Mutating an antibody Fv against a Roadblock/LAMTOR2 domain protein

The target was a Roadblock/LAMTOR2 domain-containing protein from an Aquificaceae bacterium: MKNYIVSTIDGLPIENTFNIQKENEVAALTAALSGLSKGLREDLDLGEIGTIIISGDKGCYGMRYIDNERILGMMASDVTSENELLADIDNLTFAMQNNEISINSLAKV

The starting Fv, numbered sequentially along each chain, was: VH: EVQLQESGTELVKPGASVKISCKASGYTFTDSQMHWVKQRPEQGLEWIGYINPGRRKIKYNEKFKVKATLTADQSSSTAYMQLNSLTSEDSAVYFCKRTGNGRYTPSYWGQGTTLTVSS VL: DIELTQSPSSLSASLGGKVTITCKASQDVMYFVGWYQHKPGKGPRLLIHYSSILEPGIPSRFRGSGSGRDYSFSISNLEGGDIATYYCLQVLYGMTFGGGTKLEIK

Predicted structure:
């Protein structure tokens, strides 16, 4: 139902529910933007929770750190509000922080 | 080795407050979430909420928003849960549970703290 | 609030047999369901996460499956050490435990 990608902080895809050809590029851009946003959050003293939302006329893409190693990226269809996307990011971040994925599941990626 | 040591058994009167502790060792306390879970013998398990000491983030189950207050002391690596306005419904075993940081991190549970609310 | 309805509340089965426990969520939880074993005097032990993935060291006679709102858990080749209460847990919308299933072995 929800389209998301999980990337490493180095820009490599780990998990992808999108059926897209450009997953490597999306993972790399997600990591780059997330890293820049971390620096800006620190410089502006905005706190620890950092989410980037890119809003277009056909949809939204949001990204947030899951932990020290992983970044969540989510895409919403054109009818989903930014507030709904933020709630979905909150929920999936929590789920992935509390879903103890084994090393062996990485072989599927 | 990760260890979570909870405070001992508590016997308290209705209407009082109690503060349960969970002392952590064997990992970086500020890197993970500390969860609290209530167990009643015939009722099973209920999630109360979590605190992330390093990020100063707290999330509560709506059912426990008024009943419980979660805090942490980074210098002693200890998480705390205060329960207010105690009733017999609060008599339970309370577990702390750690969730790690990273791709694969096993969860660890404290031994449980038994709270008895009795007049 | 999300509800997680676990069935049955108790089971009785024979050594070497098989049991199945189900959980139904009030909304789609996207495979974010875990299964715990809980024995008195010990902390709960996670057996399965993400609906079907065994935790390291858990025997393959434990199995999980499901999607959307409907999830199931089974134990094959039951052993005496499997006597416990079993809980499903959803972790997408906060945490919600199922009501638990007490397993007895005759």
């Amino acid at each position: 139902m929800k389209n998301y990608i999980v990337s490493t902080i180095d820009g490599l895809p780990i998990e992808n529910t999108f059926n897209i050809q450009k997953e490597n590029e999306v993972a790399a851009l997600t990591a780059a933007l997330s890293g820049l946003s971390k620096g800006l959050r620190e410089d502006l003293d905005l706190g620890e929770i950092g989410t980037i939302i890119i809003s277009g006329d056909k949809g939204c893409y949001g990204m947030r750190y899951i932990d020290n190693e992983r970044i969540l990226g989510m895409m919403a269809s054109d009818v989903t509000s930014e507030n709904e996307l933020l709630a979905d990011i909150d929920n999936l971040t929590f789920a992935m922080q509390n879903n103890e994925i084994s090393i062996n599941s990485l072989a599927k990626v | 080795e990760v260890q979570l040591q909870e405070s001992g058994t508590e016997l308290v009167k209705p209407g009082a407050s109690v503060k349960i502790s969970c002392k952590a060792s064997g990992y970086t306390f500020t890197d993970s979430q500390m969860h609290w879970v209530k167990q009643r013998p015939e009722q099973g398990l209920e999630w109360i909420g979590y605190i992330n000491p390093g990020r100063r983030k707290i999330k509560y189950n709506e059912k426990f928003k008024v009943k419980a207050t979660l805090t942490a002391d980074q210098s002693s690596s200890t998480a705390y849960m205060q329960l207010n306005s105690l009733t017999s419904e609060d008599s339970a075993v309370y577990f702390c549970k750690r969730t790690g940081n990273g791709r694969y991190t096993p969860s660890y549970w404290g031994q449980g703290t038994t709270l008895t609310v009795s007049s | 609030d999300i509800e997680l309805t676990q069935s049955p509340s108790s089971l009785s089965a024979s050594l070497g047999g098989k049991v199945t426990i189900t959980c139904k969520a009030s909304q789609d939880v996207m495979y974010f369901v875990g299964w715990y074993q809980h024995k008195p005097g010990k902390g709960p032990r996670l057996l399965i996460h993400y609906s079907s993935i065994l935790e390291p060291g858990i025997p393959s006679r434990f199995r999980g499956s499901g999607s959307g709102r409907d999830y199931s858990f089974s134990i094959s080749n039951l052993e005496g050490g499997d006597i416990a209460t079993y809980y499903c847990l959803q972790v997408l919308y906060g945490m919600t435990f199922g009501g638990g299933t007490k397993l007895e072995i005759k």

Every structure and binding outcome here was predicted by computation, not measured.

1. The first mutant changed light glutamate 55 to tyrosine and light tyrosine 93 to tryptophan. Predicted affinity fell relative to the reference, the best design so far, which remained the starting Fv. Light Tyr55 removed a like-charge pairing with target Glu100 but hardly reached it, while light Trp93 rested on target Asn91 as tyrosine had. These contacts did not explain the decline.

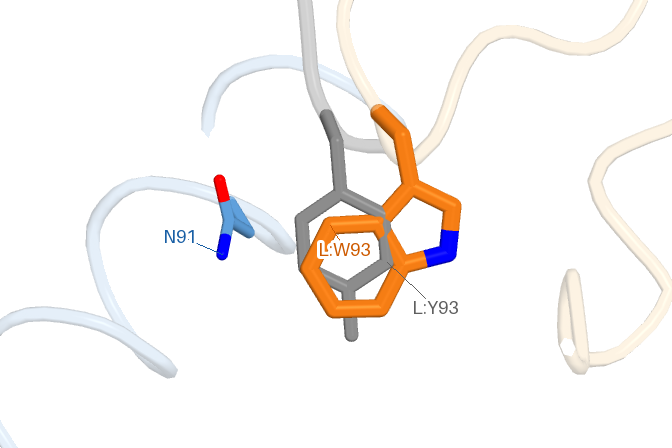
Light tyrosine 93 to tryptophan beside target Asn91, with the old side chain gray, the new one orange and target residues blue. Each close-up shows one of several predicted models, with close polar atoms joined by dashes; only those that persist from model to model count as bonds in the text.

2. Heavy glutamine 33 to aspartate, with light tyrosine 93 to arginine, was predicted to be severely detrimental, leaving no reliable binding position. Heavy Gln33 had hydrogen-bonded to Gln97 and Asn98 on a target helix. Aspartate, shorter and unable to donate hydrogen bonds, may have been a poor substitute, though the arginine could also have hurt.

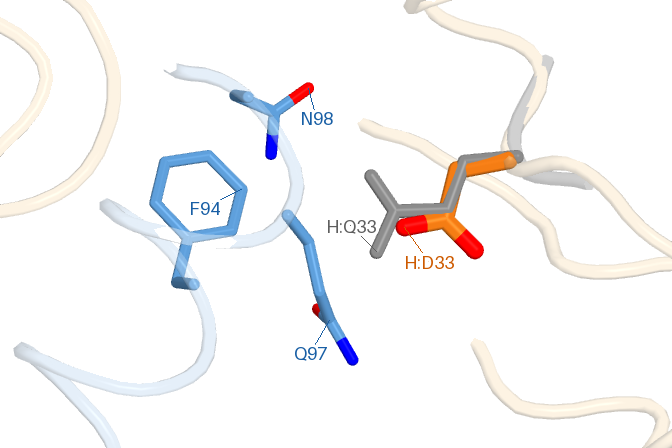
Heavy glutamine 33 to aspartate, laid onto the reference pose near target Phe94, Gln97 and Asn98.

3. With heavy tyrosine 104 to phenylalanine and light glycine 94 to asparagine, the modelled Fv bound less readily. Heavy Tyr104 had leaned on target Ile103, whereas phenylalanine found no lasting partner. Light Asn94, like the glycine, only grazed target Phe94. The lost packing in CDR-H3 was a plausible cause.

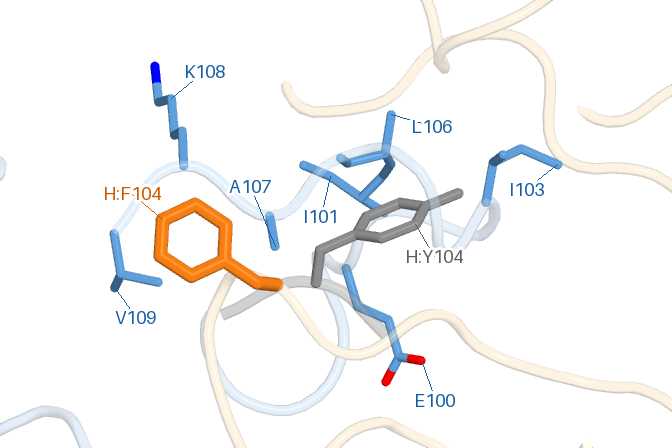
Heavy tyrosine 104 to phenylalanine near target Ile101, Ile103 and Leu106.

4. The mutant carrying heavy glutamine 33 to serine and heavy threonine 99 to serine had a far weaker predicted grip. Both original residues had hydrogen-bonded to target Asn98, and the threonine had also packed against it. No dependable complex emerged, perhaps because serines were too small to enclose that asparagine.

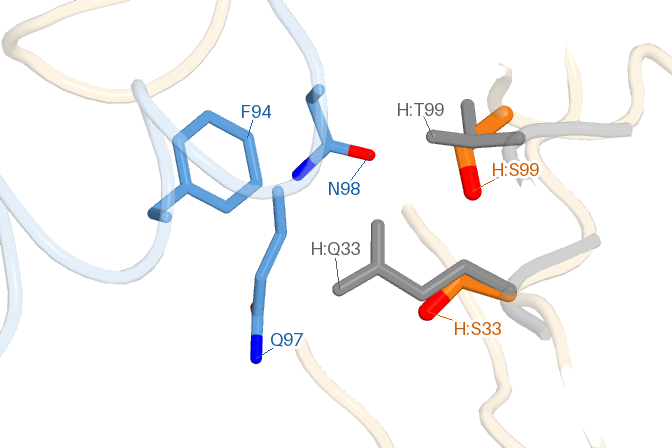
Heavy glutamine 33 and threonine 99, each to serine, near target Gln97 and Asn98.

5. With heavy arginine 103 to asparagine, heavy tyrosine 104 to tryptophan, light leucine 92 to isoleucine and light methionine 95 to tyrosine, the Fv was expected to bind much less tightly. The heavy pair had touched target Ile14, Ile103 and Leu106, and the light pair had lined the target helix. The mutant could not be placed reliably, and no single culprit could be identified.

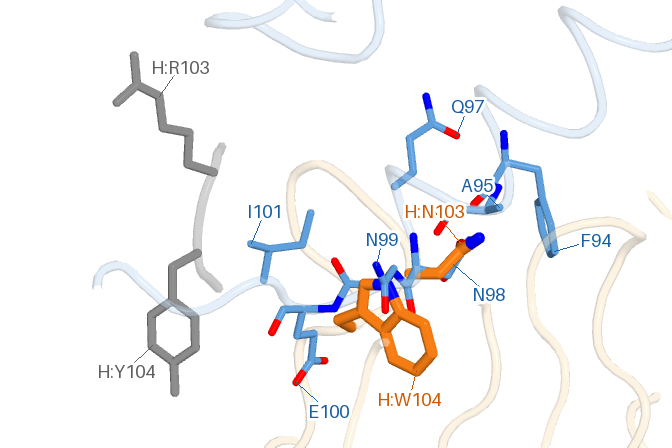
Heavy arginine 103 to asparagine and tyrosine 104 to tryptophan, laid onto the reference pose near target Asn98, Glu100 and Ile101.

6. Heavy arginine 103 to leucine, with heavy threonine 105 to arginine, raised predicted affinity, and this mutant became the reference. Heavy position 103 left target Ile14 and Leu106, packing instead on target Arg70 and hydrogen-bonding through its backbone to target Glu69. Where threonine had only brushed target Glu100, heavy Arg105 lay against target Arg70 and Gln97 and bonded to the backbone of target Met96 and Asn99. Arginine suits the exposed carbonyls at a helix end, which may have outweighed repulsion from target Arg70.

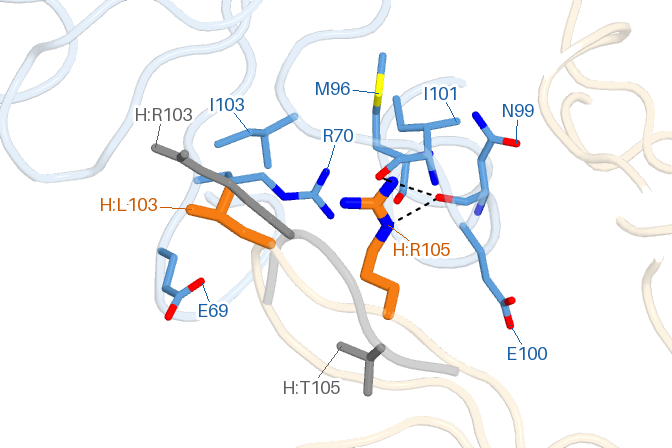
Heavy arginine 103 to leucine and threonine 105 to arginine near target Glu69, Arg70, Met96 and Asn99.

7. Heavy histidine 35 to serine, with heavy arginine 105 to histidine, was strongly detrimental in the prediction, giving no trustworthy complex. Heavy His35 had packed on target Phe94 and hydrogen-bonded to target Asn98. Serine lacks that ring, and histidine at heavy 105 probably fell short of the backbone that arginine had reached.

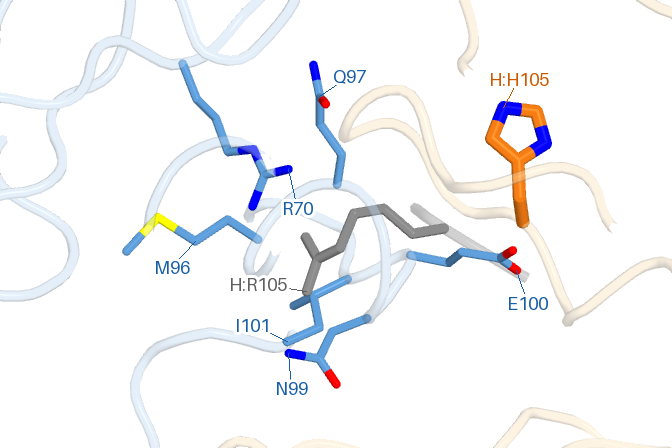
Heavy arginine 105 to histidine near target Arg70, Met96 and Asn99.

8. After heavy glycine 102 to alanine and heavy leucine 103 to isoleucine, the modelled Fv bound far less readily and had no convincing pose. The original backbones had hydrogen-bonded to target Asp67 and Glu69, respectively. Adding a methyl group and branching closer to the main chain both restrict backbone shape, which may have disrupted this stretch of CDR-H3.

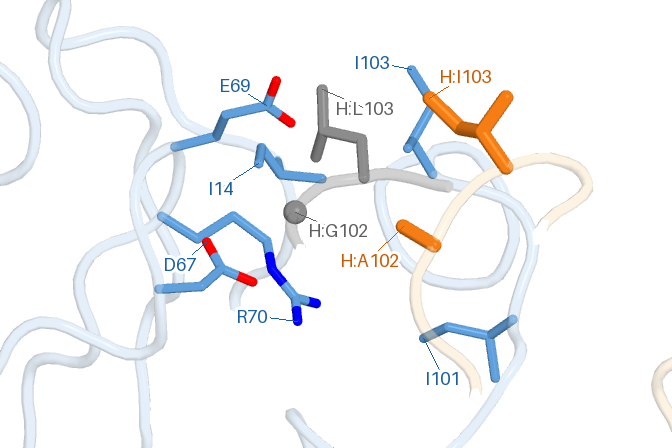
Heavy glycine 102 to alanine and leucine 103 to isoleucine, laid onto the reference pose near target Asp67, Glu69 and Arg70.

9. The next mutant combined heavy proline 106 to arginine, light phenylalanine 32 to tryptophan, light glutamate 55 to glutamine and light valine 91 to isoleucine. Its predicted grip was tighter, and it became the reference. Heavy Arg106 reached target Ser102, where proline had only skimmed target Glu100. Light Gln55 replaced an acid near that glutamate with a hydrogen bond to its backbone. Light Trp32 kept phenylalanine's partners, target Leu92, Ala95, Met96 and Asn99, while light Ile91 added target Ala95 and Asn99 to its Asn98 contact. Fuller packing and better charge matching may both have helped.

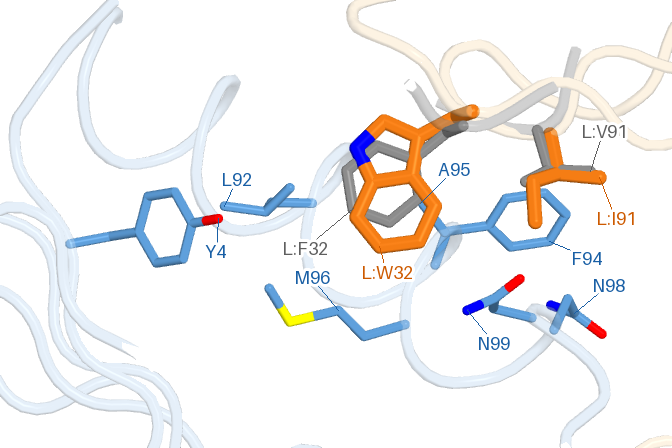
Light phenylalanine 32 to tryptophan and valine 91 to isoleucine near target Leu92, Ala95, Met96, Asn98 and Asn99.

10. With heavy asparagine 101 to valine and heavy arginine 105 to threonine, the Fv was expected to bind less tightly. Valine lost the packing and hydrogen bond with target Asn68. Threonine gave up bonds to the backbone of target Met96, Asn99 and Ile101, which likely cost more than relieving the repulsion from target Arg70 returned.

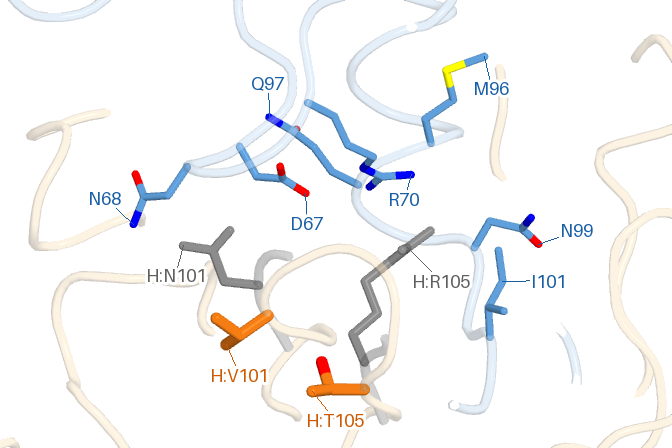
Heavy asparagine 101 to valine and arginine 105 to threonine near target Asn68, Met96, Asn99 and Ile101.

11. Heavy threonine 99 to tyrosine, heavy serine 107 to threonine, light isoleucine 91 to threonine and light leucine 92 to aspartate together cut predicted affinity sharply. The heavy residues had hydrogen-bonded to target Asn98 and Glu100, and the light ones had packed along the helix. No credible pose remained, possibly through crowding by tyrosine or polar groups replacing hydrophobic packing.

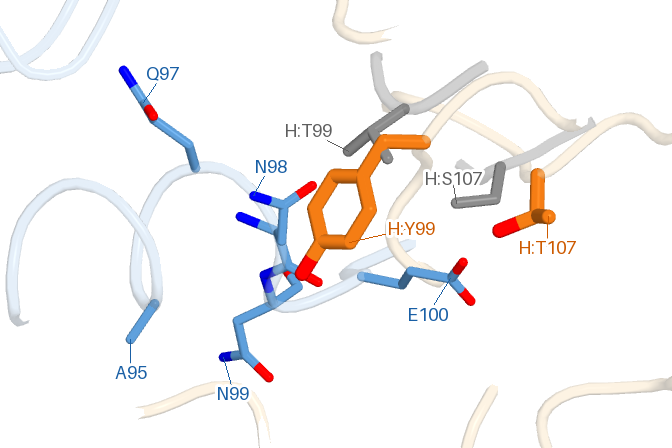
Heavy threonine 99 to tyrosine and serine 107 to threonine, laid onto the reference pose near target Asn98 and Glu100.

12. Heavy asparagine 101 to leucine, with light methionine 30 to glutamate, was predicted to be inconsequential, and the reference stood. Leucine let go of target Asn68, while glutamate exchanged packing on target Met1 for a salt bridge to target Lys2. Either the effects cancelled or neither mattered much.

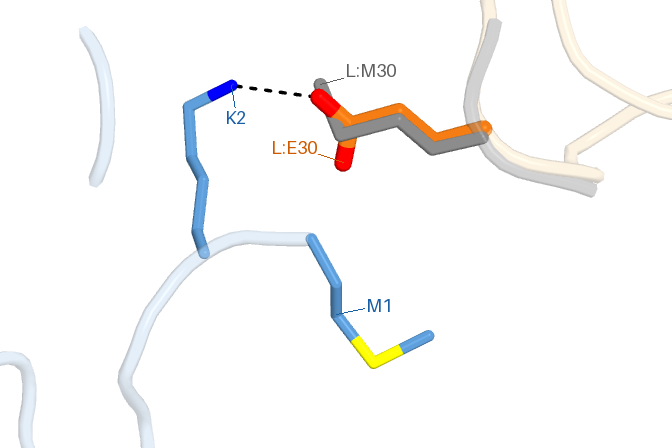
Light methionine 30 to glutamate beside target Met1 and Lys2.

13. With heavy threonine 99 to glutamine and light proline 56 to threonine, the modelled Fv bound less readily. Glutamine still touched target Asn98 but no longer hydrogen-bonded to it. Light Thr56 lost proline's packing on target Ser102 and Ile103, and heavy Arg105 lost its backbone bond to target Ile101, suggesting a looser hold on that loop.

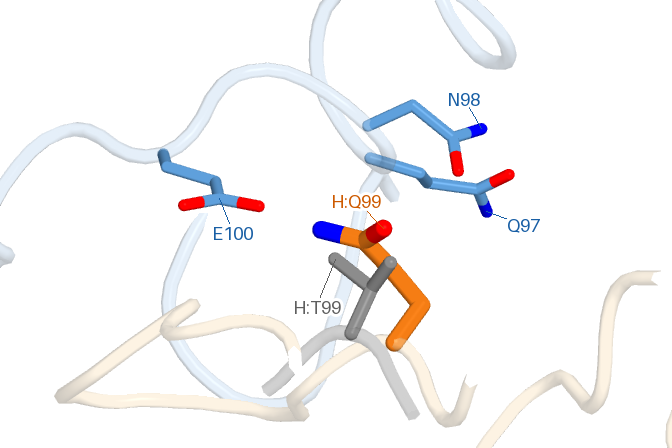
Heavy threonine 99 to glutamine near target Gln97, Asn98 and Glu100.

14. The mutant with heavy glycine 100 to valine and heavy asparagine 101 to leucine gripped more tightly in the prediction and became the reference. Valine made no lasting target contact, but leucine traded target Asn68 for packing on target Asp67 and Gln97. Heavy Arg55 engaged target Asp67 and Asn68, although heavy Thr99 released target Asn98. The same leucine had found no partner in mutant 12, so valine may have helped by reshaping CDR-H3.

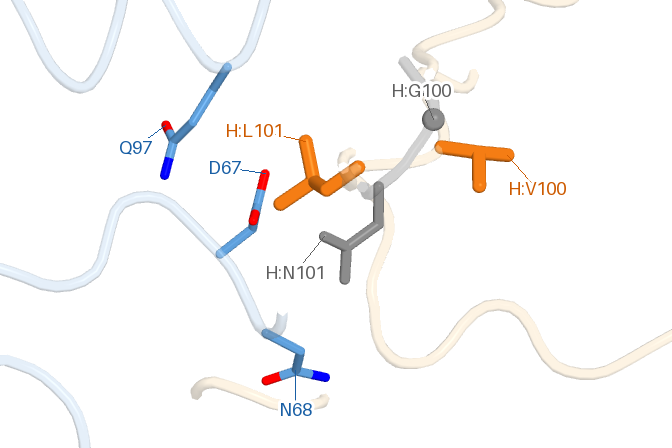
Heavy glycine 100 to valine and asparagine 101 to leucine near target Asp67, Asn68 and Gln97.

15. With heavy leucine 103 to arginine and light tryptophan 32 to phenylalanine, both reversions, the Fv was expected to bind less tightly. Phenylalanine kept the same helix partners, but arginine lost the backbone bond to target Glu69 and the packing on target Arg70. Contacts with target Asp67 and Asn68 also thinned, making the arginine the likelier cause.

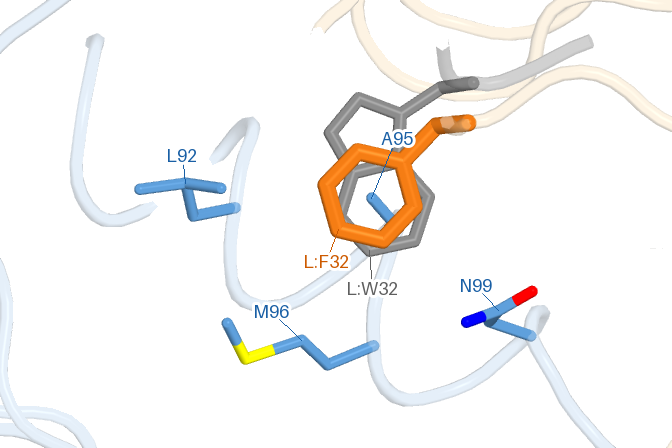
Light tryptophan 32 to phenylalanine near target Leu92, Ala95, Met96 and Asn99.

16. Heavy phenylalanine 29 to serine, with light methionine 30 to glutamate, left predicted affinity about level, and the reference stood. Heavy position 29 had no lasting target contact in either form. Light Glu30 again left target Met1 for a salt bridge to target Lys2, without evident benefit.

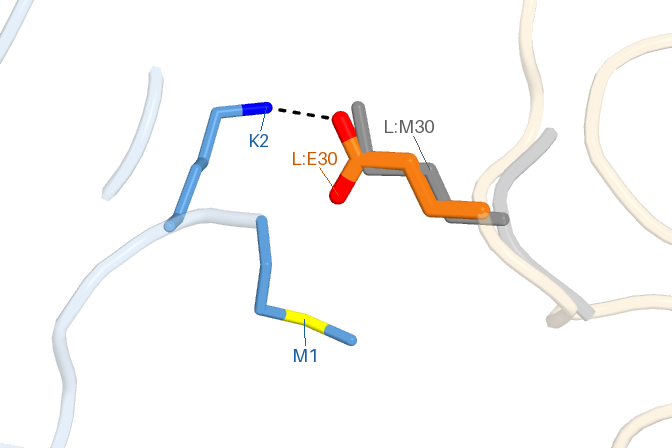
Light methionine 30 to glutamate next to target Met1 and Lys2.

The best design was mutant 14, which also carried the mutations of mutants 6 and 9. It had a confidently modelled interface and was predicted to bind far better than the starting Fv: VH: EVQLQESGTELVKPGASVKISCKASGYTFTDSQMHWVKQRPEQGLEWIGYINPGRRKIKYNEKFKVKATLTADQSSSTAYMQLNSLTSEDSAVYFCKRTVLGLYRRSYWGQGTTLTVSS VL: DIELTQSPSSLSASLGGKVTITCKASQDVMYWVGWYQHKPGKGPRLLIHYSSILQPGIPSRFRGSGSGRDYSFSISNLEGGDIATYYCLQILYGMTFGGGTKLEIK

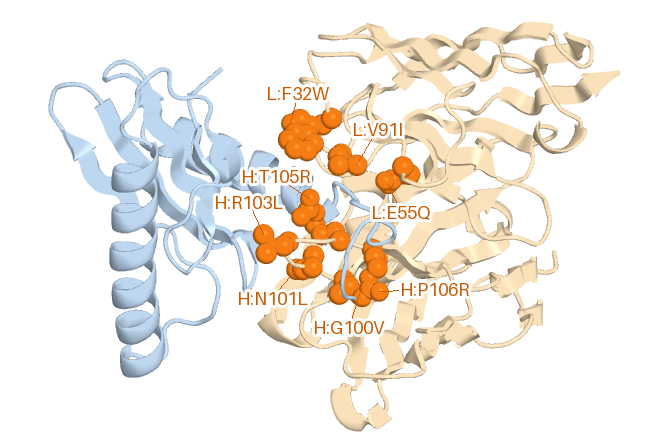
The final complex, with the target pale blue, the Fv pale orange and side chains that differ from the start as orange spheres.

Because mutations always came in groups, individual preferences remained inferences. On the target helix from Asn91 to Asn98, the predictions favored hydrophobic packing by light Trp32, Ile91, Leu92 and Met95, aromatic heavy Trp47 and Tyr50 against target Phe94, and hydrogen bonds from heavy Gln33 and His35 to target Asn98. Against target Asp67 to Arg70, they favored hydrophobic heavy Val100, Leu101 and Leu103 around a flexible Gly102. At the helix end and the following loop, they favored heavy Arg105 bonding to the backbone, heavy Tyr104 and light Pro56 for packing, and neutral light Gln55 near target Glu100.

The predictions disfavored mutants that shortened heavy 33, 35 or 105, replaced heavy Thr99, constrained heavy 102 and 103, or put polar residues at light 91 and 92. A salt bridge to target Lys2 brought no apparent gain.